Swapping residues in a nanobody against a winged helix-turn-helix regulator

The target is a winged helix-turn-helix transcriptional regulator from Phenylobacterium sp.

Target sequence (possibly one domain of the protein): MPGKTPLRSTCPINALVEAIGDPWSLLILRDVVLRRRFRYSDFQRSDEGIATNILAERLKRLVRDGFLERRPDPRDRRSSLFLPTDRTLDLIPLLFAAMAWSARHEPAAEIPAGVLEAYRADPLGTAARLVSDIRQIREGLPA

Starting nanobody, numbered sequentially rather than by an antibody scheme: EVQLVESGGGLVQAGGSLRLSCVASGITLENHWMAWYRQPPGNERDWVATIFSGFINEADSVKGRFTVSRDNAKNTLYLQMNSLEPEDTATYYCWDQDSKIWGQGTLVTVSS

Structure prediction before any mutation:
């Protein structure tokens, strides 16, 4: 793929770090997967405060690398939706693992009440339902 | 400006039911992670139930008695409260995790 940096190592953890290990990529993927935020303006409103030029570059990279699929926004033909691919949906367990780590180790993190407990009660079912719901949106079907 | 406004509280006999509403203005609640909390008189705010990404989880003390739902067309979150007990007496608040906004609260009083 033109423009893609070779991996520093073949370690599978490093491969993921090189794909999404910057401060912004995983937060964008969190928003598309867990919050169904698909519009540029949605990402701008995130609490982390991503600068416009950084957001534009990260979205371009995530599309190029197969994490997001860009589609015309039916509400505004001059805008795009950024929809998660199956590559991104496979990250659902990682997102909940990150939340769990923060719940244990980061006193400043505000853990949403009841969410980790629901996931822990049925991790596979929760992930499958999230995947199904997002695929329906991607196909244009109401839930 | 963004507001959450709860309503539907009141006085009810033990064993009764109430439905609380939380109506949003200035934002669209669809897909937001939202919760109900309650604050009994003289006590801290306690978690009641959360709706997130199409899932619902409730605190053990209300499981089976309270149900959360959302009507996106009305931009409203609901809490259906059945089999009410005097221990459910509290001011009930809705919380929008996405915008980090609390409602003003609605008082529920359950008499024995």
């Amino acid at each position: 793929m033109p423009g893609k940096t070779p991996l520093r190592s073949t370690c599978p953890i490093n491969a993921l770090v090189e794909a999404i290990g910057d401060p912004w990529s995983l937060l964008i993927l969190r928003d598309v997967v867990l919050r169904r935020r698909f519009r540029y303006s949605d990402f701008q409103r995130s609490d982390e405060g991503i600068a416009t030029n950084i957001l534009a570059e990260r979205l371009k990279r995530l599309v190029r690398d197969g994490f997001l699929e860009r589609r015309p926004d039916p509400r505004d033909r001059r805008s795009s939706l950024f929809l998660p691919t199956d590559r991104t949906l496979d990250l659902i367990p990682l997102l909940f693992a990150a939340m769990a780590w923060s719940a244990r180790h980061e006193p400043a993190a505000e853990i949403p009440a009841g969410v980790l407990e629901a996931y822990r009660a049925d991790p596979l079912g929760t992930a499958a339902r999230l995947v199904s719901d997002i695929r329906q949106i991607r196909e244009g079907l109401p839930a | 400006e963004v507001q959450l406004v709860e309503s539907g509280g009141g006085l009810v006999q033990a064993g009764g039911s109430l439905r609380l509403s939380c109506v949003a203005s200035g934002i669209t609640l669809e897909n937001h992670w939202m919760a109900w909390y309650r604050q009994p008189p003289g006590n801290e705010r306690d978690w009641v139930a959360t709706i997130f990404s199409g899932f619902i989880n409730e605190a053990d003390s209300v499981k089976g008695r309270f149900t959360v739902s959302r009507d996106n067309a009305k931009n409203t979150l609901y809490l259906q409260m059945n089999s009410l007990e005097p221990e459910d007496t509290a001011t009930y608040y809705c919380w929008d995790q996405d915008s980090k906004i609390w409602g003003q609260g609605t008082l529920v009083t359950v008499s024995s």

Every structure and every effect on binding described here comes from computation, not from measurement.

1. The first round swaps Phe55Tyr in CDR2 and Lys100Arg in CDR3, and predicted binding is weaker than for the starting design. Phe55 lies against the target's helical residues Thr126, Arg129 and Leu130, whereas tyrosine keeps only Arg129 and picks up Ala118. Lys100 forms salt bridges with target Asp47 and Glu110, but arginine reaches only Glu110. Either change could be responsible, and neither is kept.

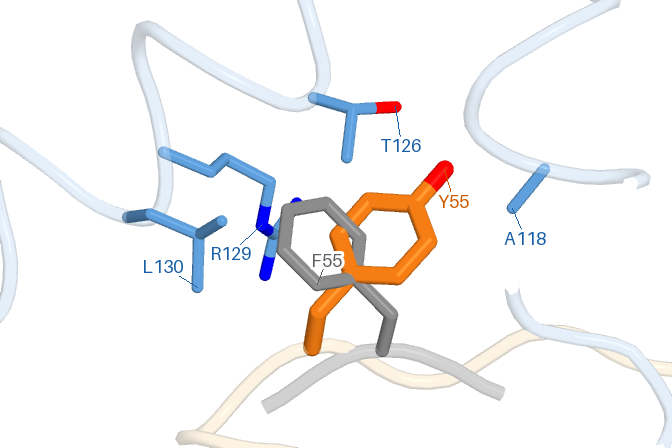
Phe55Tyr near target Ala118, Thr126, Arg129 and Leu130, with the old side chain gray, the new one orange and target residues blue. These views use one predicted model apiece and draw its polar contacts as dashes; some don't hold up in repeat predictions, and the text doesn't count them.

2. Gln97Phe, in CDR3, is superior by the score. Glutamine touches only Pro112 in a target loop, while phenylalanine rests against both Pro112 and Glu110. A flat, nonpolar ring probably covers the proline ring and the carbon portion of the glutamate better than an amide does. This variant becomes the best design so far.

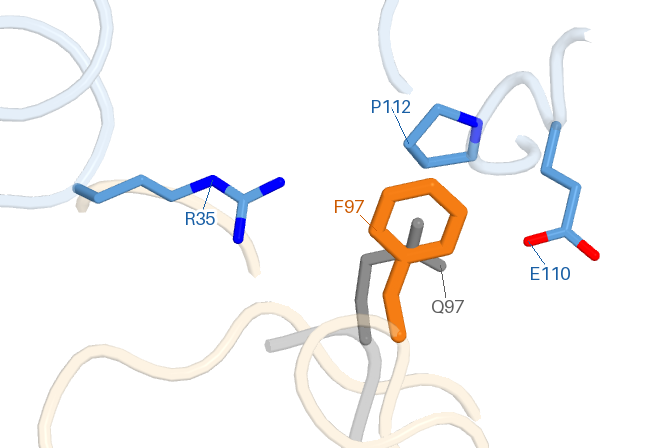
Gln97Phe with target Arg35, Glu110 and Pro112.

3. Phe55Leu together with Asp98Glu, in CDR3, is disfavored by the calculation. Leucine retains target Thr126 and Arg129 but loses Leu130. Asp98 pairs with target Arg35 and Arg37, whereas the longer glutamate, despite its identical charge, merely touches Arg35. The binder's Ser53 also trades its hydrogen bond to the target's Leu34 backbone for contact with Leu130. The cost cannot be divided between the swaps, and both are dropped.

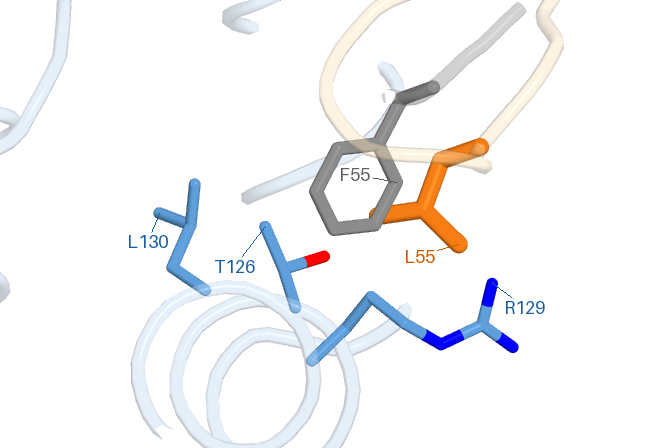
Phe55Leu beside target Thr126, Arg129 and Leu130.

4. Ile56Glu, in CDR2, leaves predicted binding about the same. Neither side chain makes a lasting contact with the target, which probably explains why replacing a hydrocarbon with a charge matters so little. The best design so far keeps Ile56.

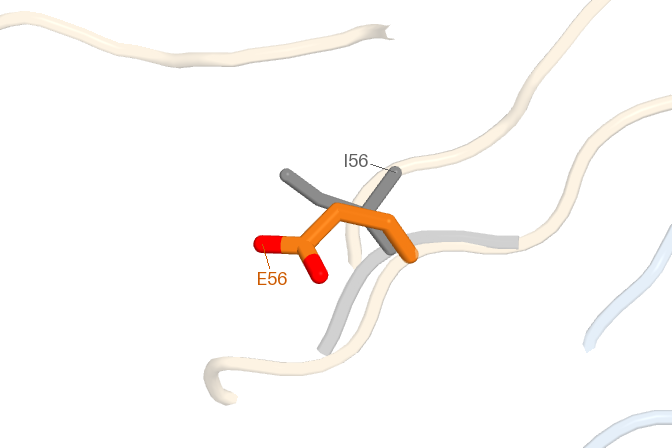
Ile56Glu, with no target residue close enough to be drawn.

5. With Phe97Leu and Asp98Asn, the design is far inferior by the score. The calculation cannot place this variant reliably, so there are no new contacts to interpret. The swaps remove both the ring that meets target Glu110 and Pro112 and the charge that pairs with Arg35 and Arg37. Either loss might matter, and the pair is discarded.

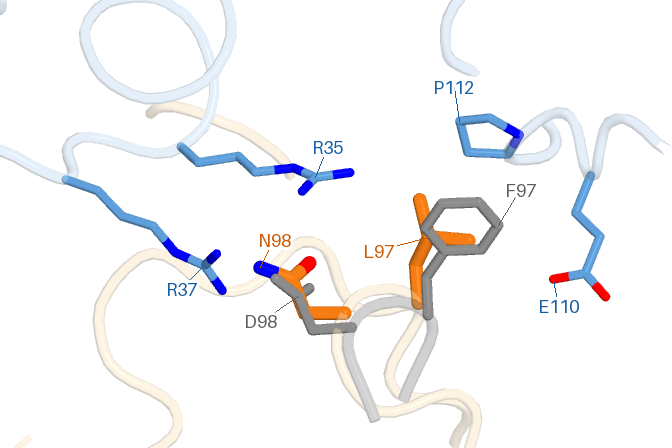
Phe97Leu and Asp98Asn with target Arg35, Arg37, Glu110 and Pro112.

6. Phe55Tyr, now tried alone, gives weaker predicted binding. As in round 1, the ring leaves target Thr126 and Leu130, keeps Arg129 and meets Ala118. This time the cost belongs to a single swap, suggesting that the added hydroxyl keeps the ring from settling against this stretch of helix. Phe55 stays.

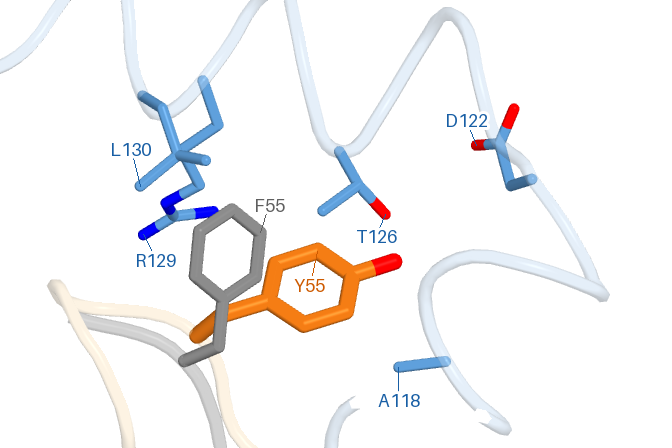
Phe55Tyr among target Ala118, Asp122, Thr126, Arg129 and Leu130.

7. Trp33Phe in CDR1, combined with Phe52Leu in CDR2, is strongly disfavored by the calculation. Trp33 hydrogen-bonds to the target's Leu34 backbone and nestles among Leu34, Arg35, Met99, Pro112 and Val115. Phenylalanine has no ring NH to donate, and it loses Leu34 and Met99. At binder position 52, leucine touches target Leu34 instead of Val115 and Ala118, while the binder's Gly54 and Phe55 both lose target Arg129. Shrinking two aromatic residues at once seems to unsettle CDR2, and neither swap is retained.

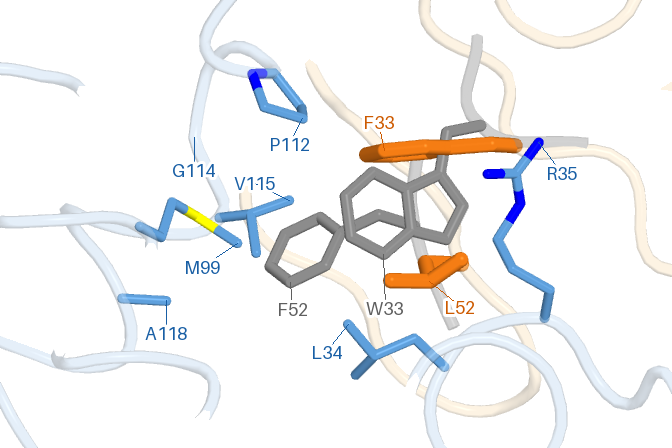
Trp33Phe and Phe52Leu with target Leu34, Arg35, Met99, Pro112, Val115 and Ala118.

8. Phe97His is inferior by the score. Histidine still touches target Pro112 and adds a hydrogen bond to Arg35, but gives up Glu110. The new polar contact apparently does not repay the loss of a larger, more hydrophobic ring, so Phe97 remains.

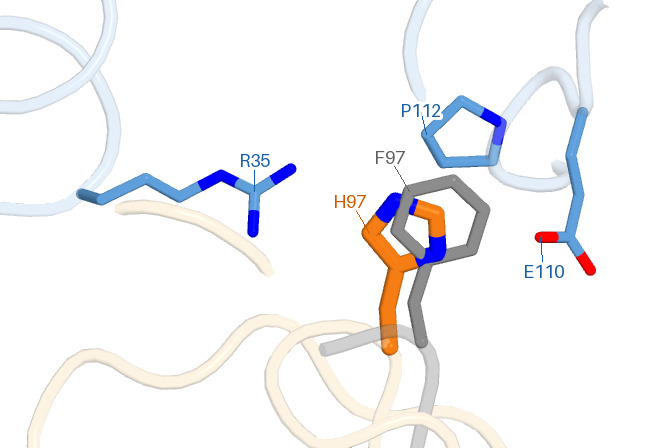
Phe97His beside target Arg35, Glu110 and Pro112.

9. Swapping in Phe52Ile and Phe55Thr makes predicted binding much weaker. Isoleucine holds target Val115 but not Ala118, and threonine only grazes Thr126 and Arg129, with nothing reaching Leu130. The binder's Asn57 also loses its hydrogen bond to the backbone of target Gly114. These shorter, branched side chains probably cannot fill the space the rings occupy, though their separate costs are unknown. Both are rejected.

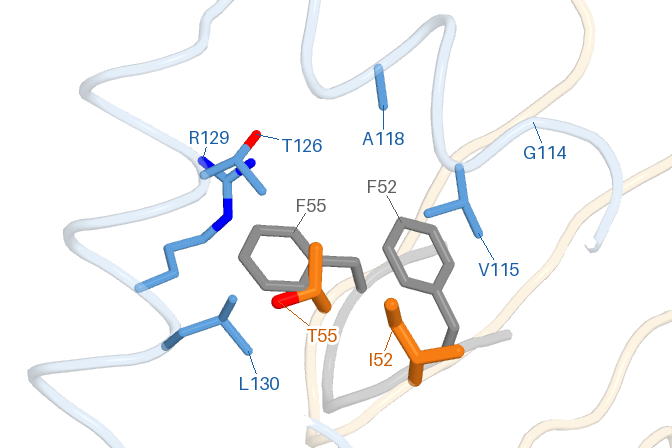
Phe52Ile and Phe55Thr with target Gly114, Val115, Ala118, Thr126, Arg129 and Leu130.

10. Lys100Ile proves far inferior by the score. No dependable binding arrangement emerges for the variant. Isoleucine cannot reproduce lysine's salt bridges to target Asp47 and Glu110, so a reasonable inference is that this acidic patch needs a positive partner. Lys100 is retained.

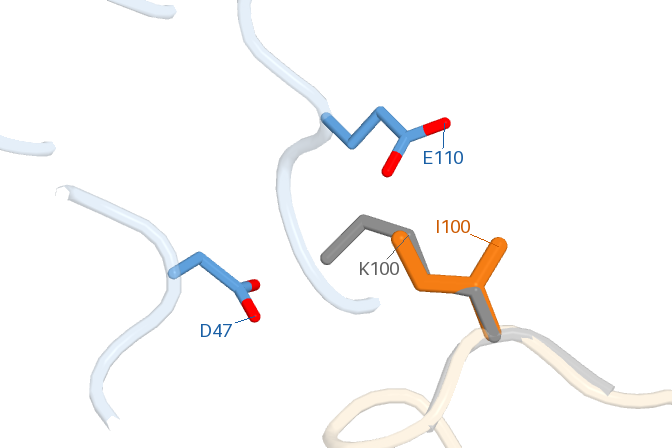
Lys100Ile near target Asp47 and Glu110, with the variant laid onto the earlier design's pose.

11. Trp33Leu is disfavored by the calculation. Leucine keeps target Pro112 and Val115 but loses Arg35, Met99 and Leu34, including the backbone hydrogen bond. The binder's Phe52, Gly54 and Phe55 each shed a contact too, and gains such as a salt bridge from binder Glu30 to target Arg75 do not compensate. Together with round 7, this suggests that the site suits tryptophan's breadth and its NH donor. Trp33 stays.

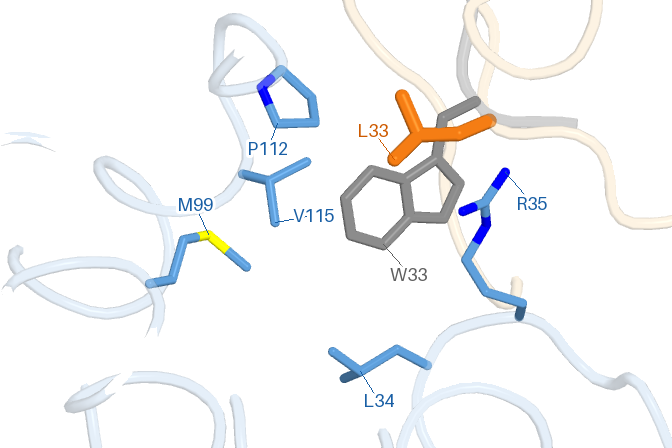
Trp33Leu among target Leu34, Arg35, Met99, Pro112 and Val115.

12. Pairing Ser53Asn in CDR2 with Phe97Leu yields weaker predicted binding. Asparagine preserves serine's hydrogen bond to the target's Leu34 backbone and adds contact with Leu130. Leucine keeps target Pro112 but loses Glu110. The contacts point toward position 97 as the cause, although this round does not isolate it. Neither swap goes forward.

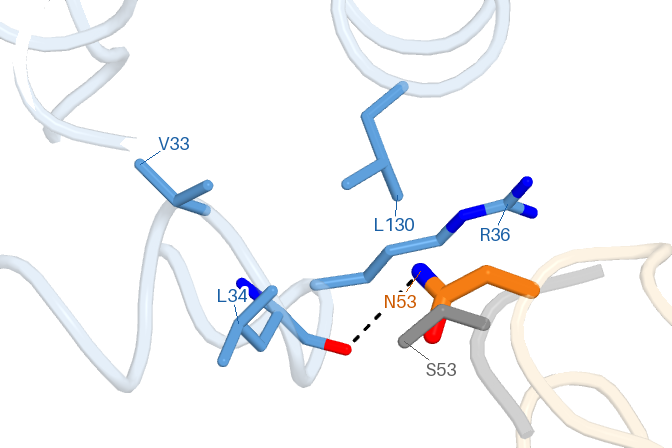
Ser53Asn with target Val33, Leu34, Arg36 and Leu130.

13. The adjacent CDR2 swaps Ser53Gly and Gly54Ser are favored by the calculation. The old hydrogen bonds, from Ser53 to target Leu34 and from Gly54 to target Arg129, disappear. Gly53 only brushes target Arg36 and Asp133, but Ser54 bonds to the helical Asp133 through both backbone and side chain. The nanobody also shifts: its Glu30 gains a salt bridge to target Arg36, its Phe52 moves from target Val115 to Leu34 and Arg36, and its Trp33 loses some packing. Glycine may give the loop the freedom to present serine to the carboxylate, but the credit belongs to the pair. Both join Phe97 in the best design so far.

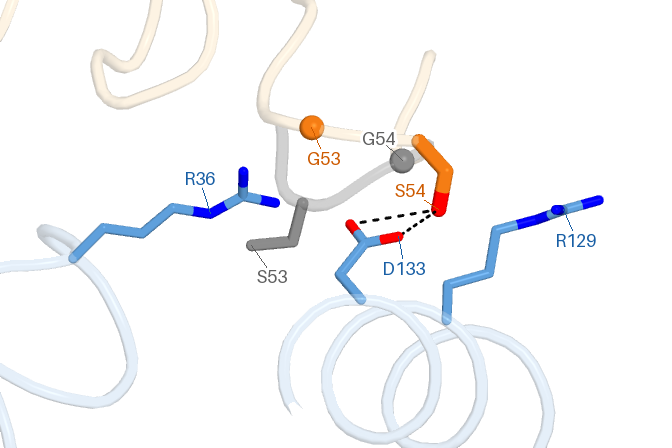
Ser53Gly and Gly54Ser near target Arg36, Arg129 and Asp133, with the earlier binder laid onto the variant's pose.

14. After Phe52Pro, predicted binding is much weaker. In the shifted arrangement Phe52 lies against target Leu34, Arg36 and Leu130, while the proline variant has no trustworthy placement. Proline both removes the aromatic surface and restricts the backbone, and either effect could disrupt CDR2. The swap is dropped.

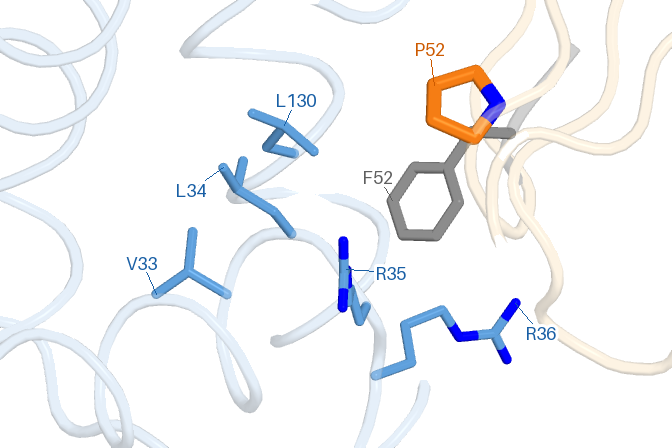
Phe52Pro with target Val33, Leu34, Arg35, Arg36 and Leu130.

15. Ser54Met comes out inferior by the score. Methionine keeps the backbone hydrogen bond to target Asp133 and leans on Arg129 and Asp133, but the side-chain hydrogen bond is gone. A small hydroxyl seems to suit this carboxylate better than extra nonpolar bulk does, so Ser54 remains.

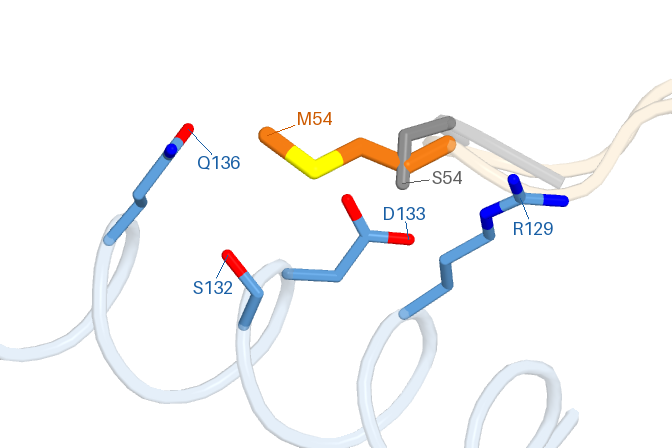
Ser54Met beside target Arg129, Ser132, Asp133 and Gln136.

16. Phe97Leu, on its own, is strongly disfavored by the calculation. Phe97 now spans target Glu110, Ile111 and Pro112, of which leucine reaches only Pro112. The binder's Trp33 also loses target Pro112, and a regained salt bridge from binder Asp98 to target Arg37 does not offset the damage. Unlike rounds 5 and 12, this round isolates the swap, supporting the idea that the loop needs a broad ring against it. Phe97 is kept.

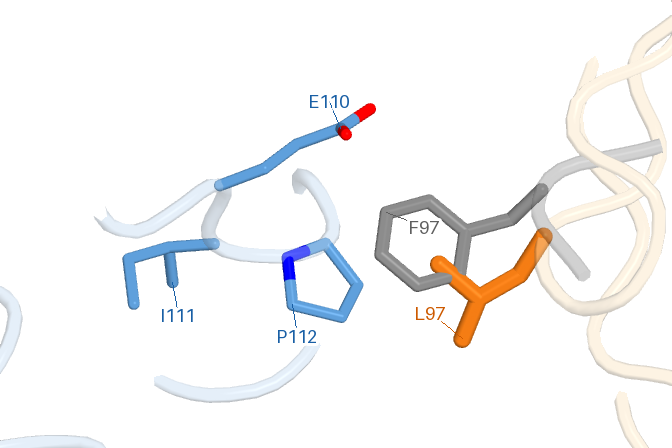
Phe97Leu against target Glu110, Ile111 and Pro112.

17. Asn57Tyr in CDR2, made with Phe97Tyr, leads to weaker predicted binding. Tyr57 touches target Gly114, Glu117 and Ala118 but lacks asparagine's hydrogen bond to the Gly114 backbone. Tyr97 retains target Pro112 and loses Glu110 and Ile111, while binder Asp98 again pairs with target Arg37. Either tyrosine could account for the result, and neither is adopted.

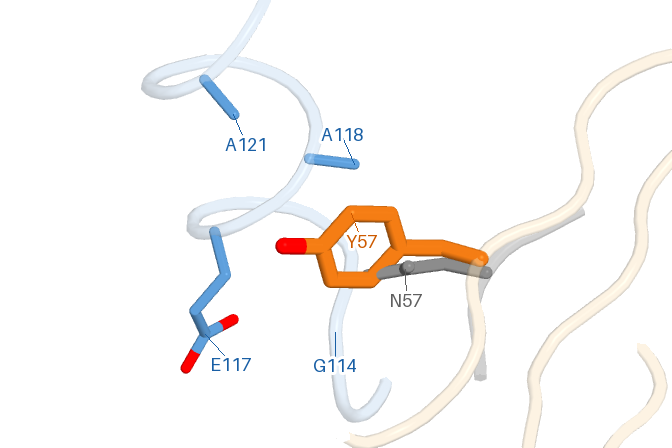
Asn57Tyr with target Gly114, Glu117, Ala118 and Ala121.

The best design overall comes from round 13. It carries Ser53Gly, Gly54Ser and Gln97Phe, is far superior to the starting nanobody by the score, and has a confidently predicted interface.

Final sequence: EVQLVESGGGLVQAGGSLRLSCVASGITLENHWMAWYRQPPGNERDWVATIFGSFINEADSVKGRFTVSRDNAKNTLYLQMNSLEPEDTATYYCWDFDSKIWGQGTLVTVSS

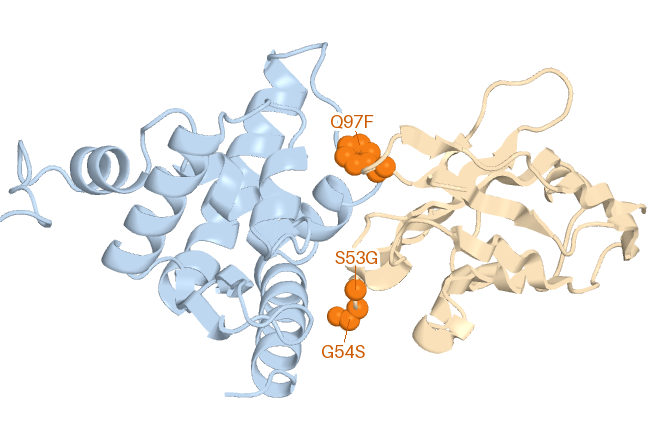
The whole final complex, with the target pale blue, the binder pale orange and side chains that differ from the start as orange spheres.

Against this target, the predictions favor aromatic side chains at binder positions 33, 52, 55 and 97. Trp33 meets target Pro112 and Val115 while bonding to the Leu34 backbone, and Phe97 covers the target loop from Glu110 to Pro112. In the final arrangement, Phe52 rests on target Leu34, Arg36 and Leu130, and Phe55 on target Val115, Ala118 and Thr126.

Around those rings, the predictions favor well-matched polar groups: Ser54, preceded by Gly53, for target Asp133, and a positive Lys100 for target Glu110. Asn57 bonds to the target's Gly114 backbone, though it is never changed alone. The binder's Glu30 and Asn31 engage target Arg36, and its Trp47 and Thr50 engage target Ala113, but no swap tests them. Position 56 tolerates glutamate without predicted benefit.

The calculations argue against smaller replacements for the aromatic residues, tyrosine at 55, proline at 52, methionine at 54 and a nonpolar residue at 100. An added contact elsewhere generally fails to rescue predicted binding when a ring loses its fit or a polar group loses its partner.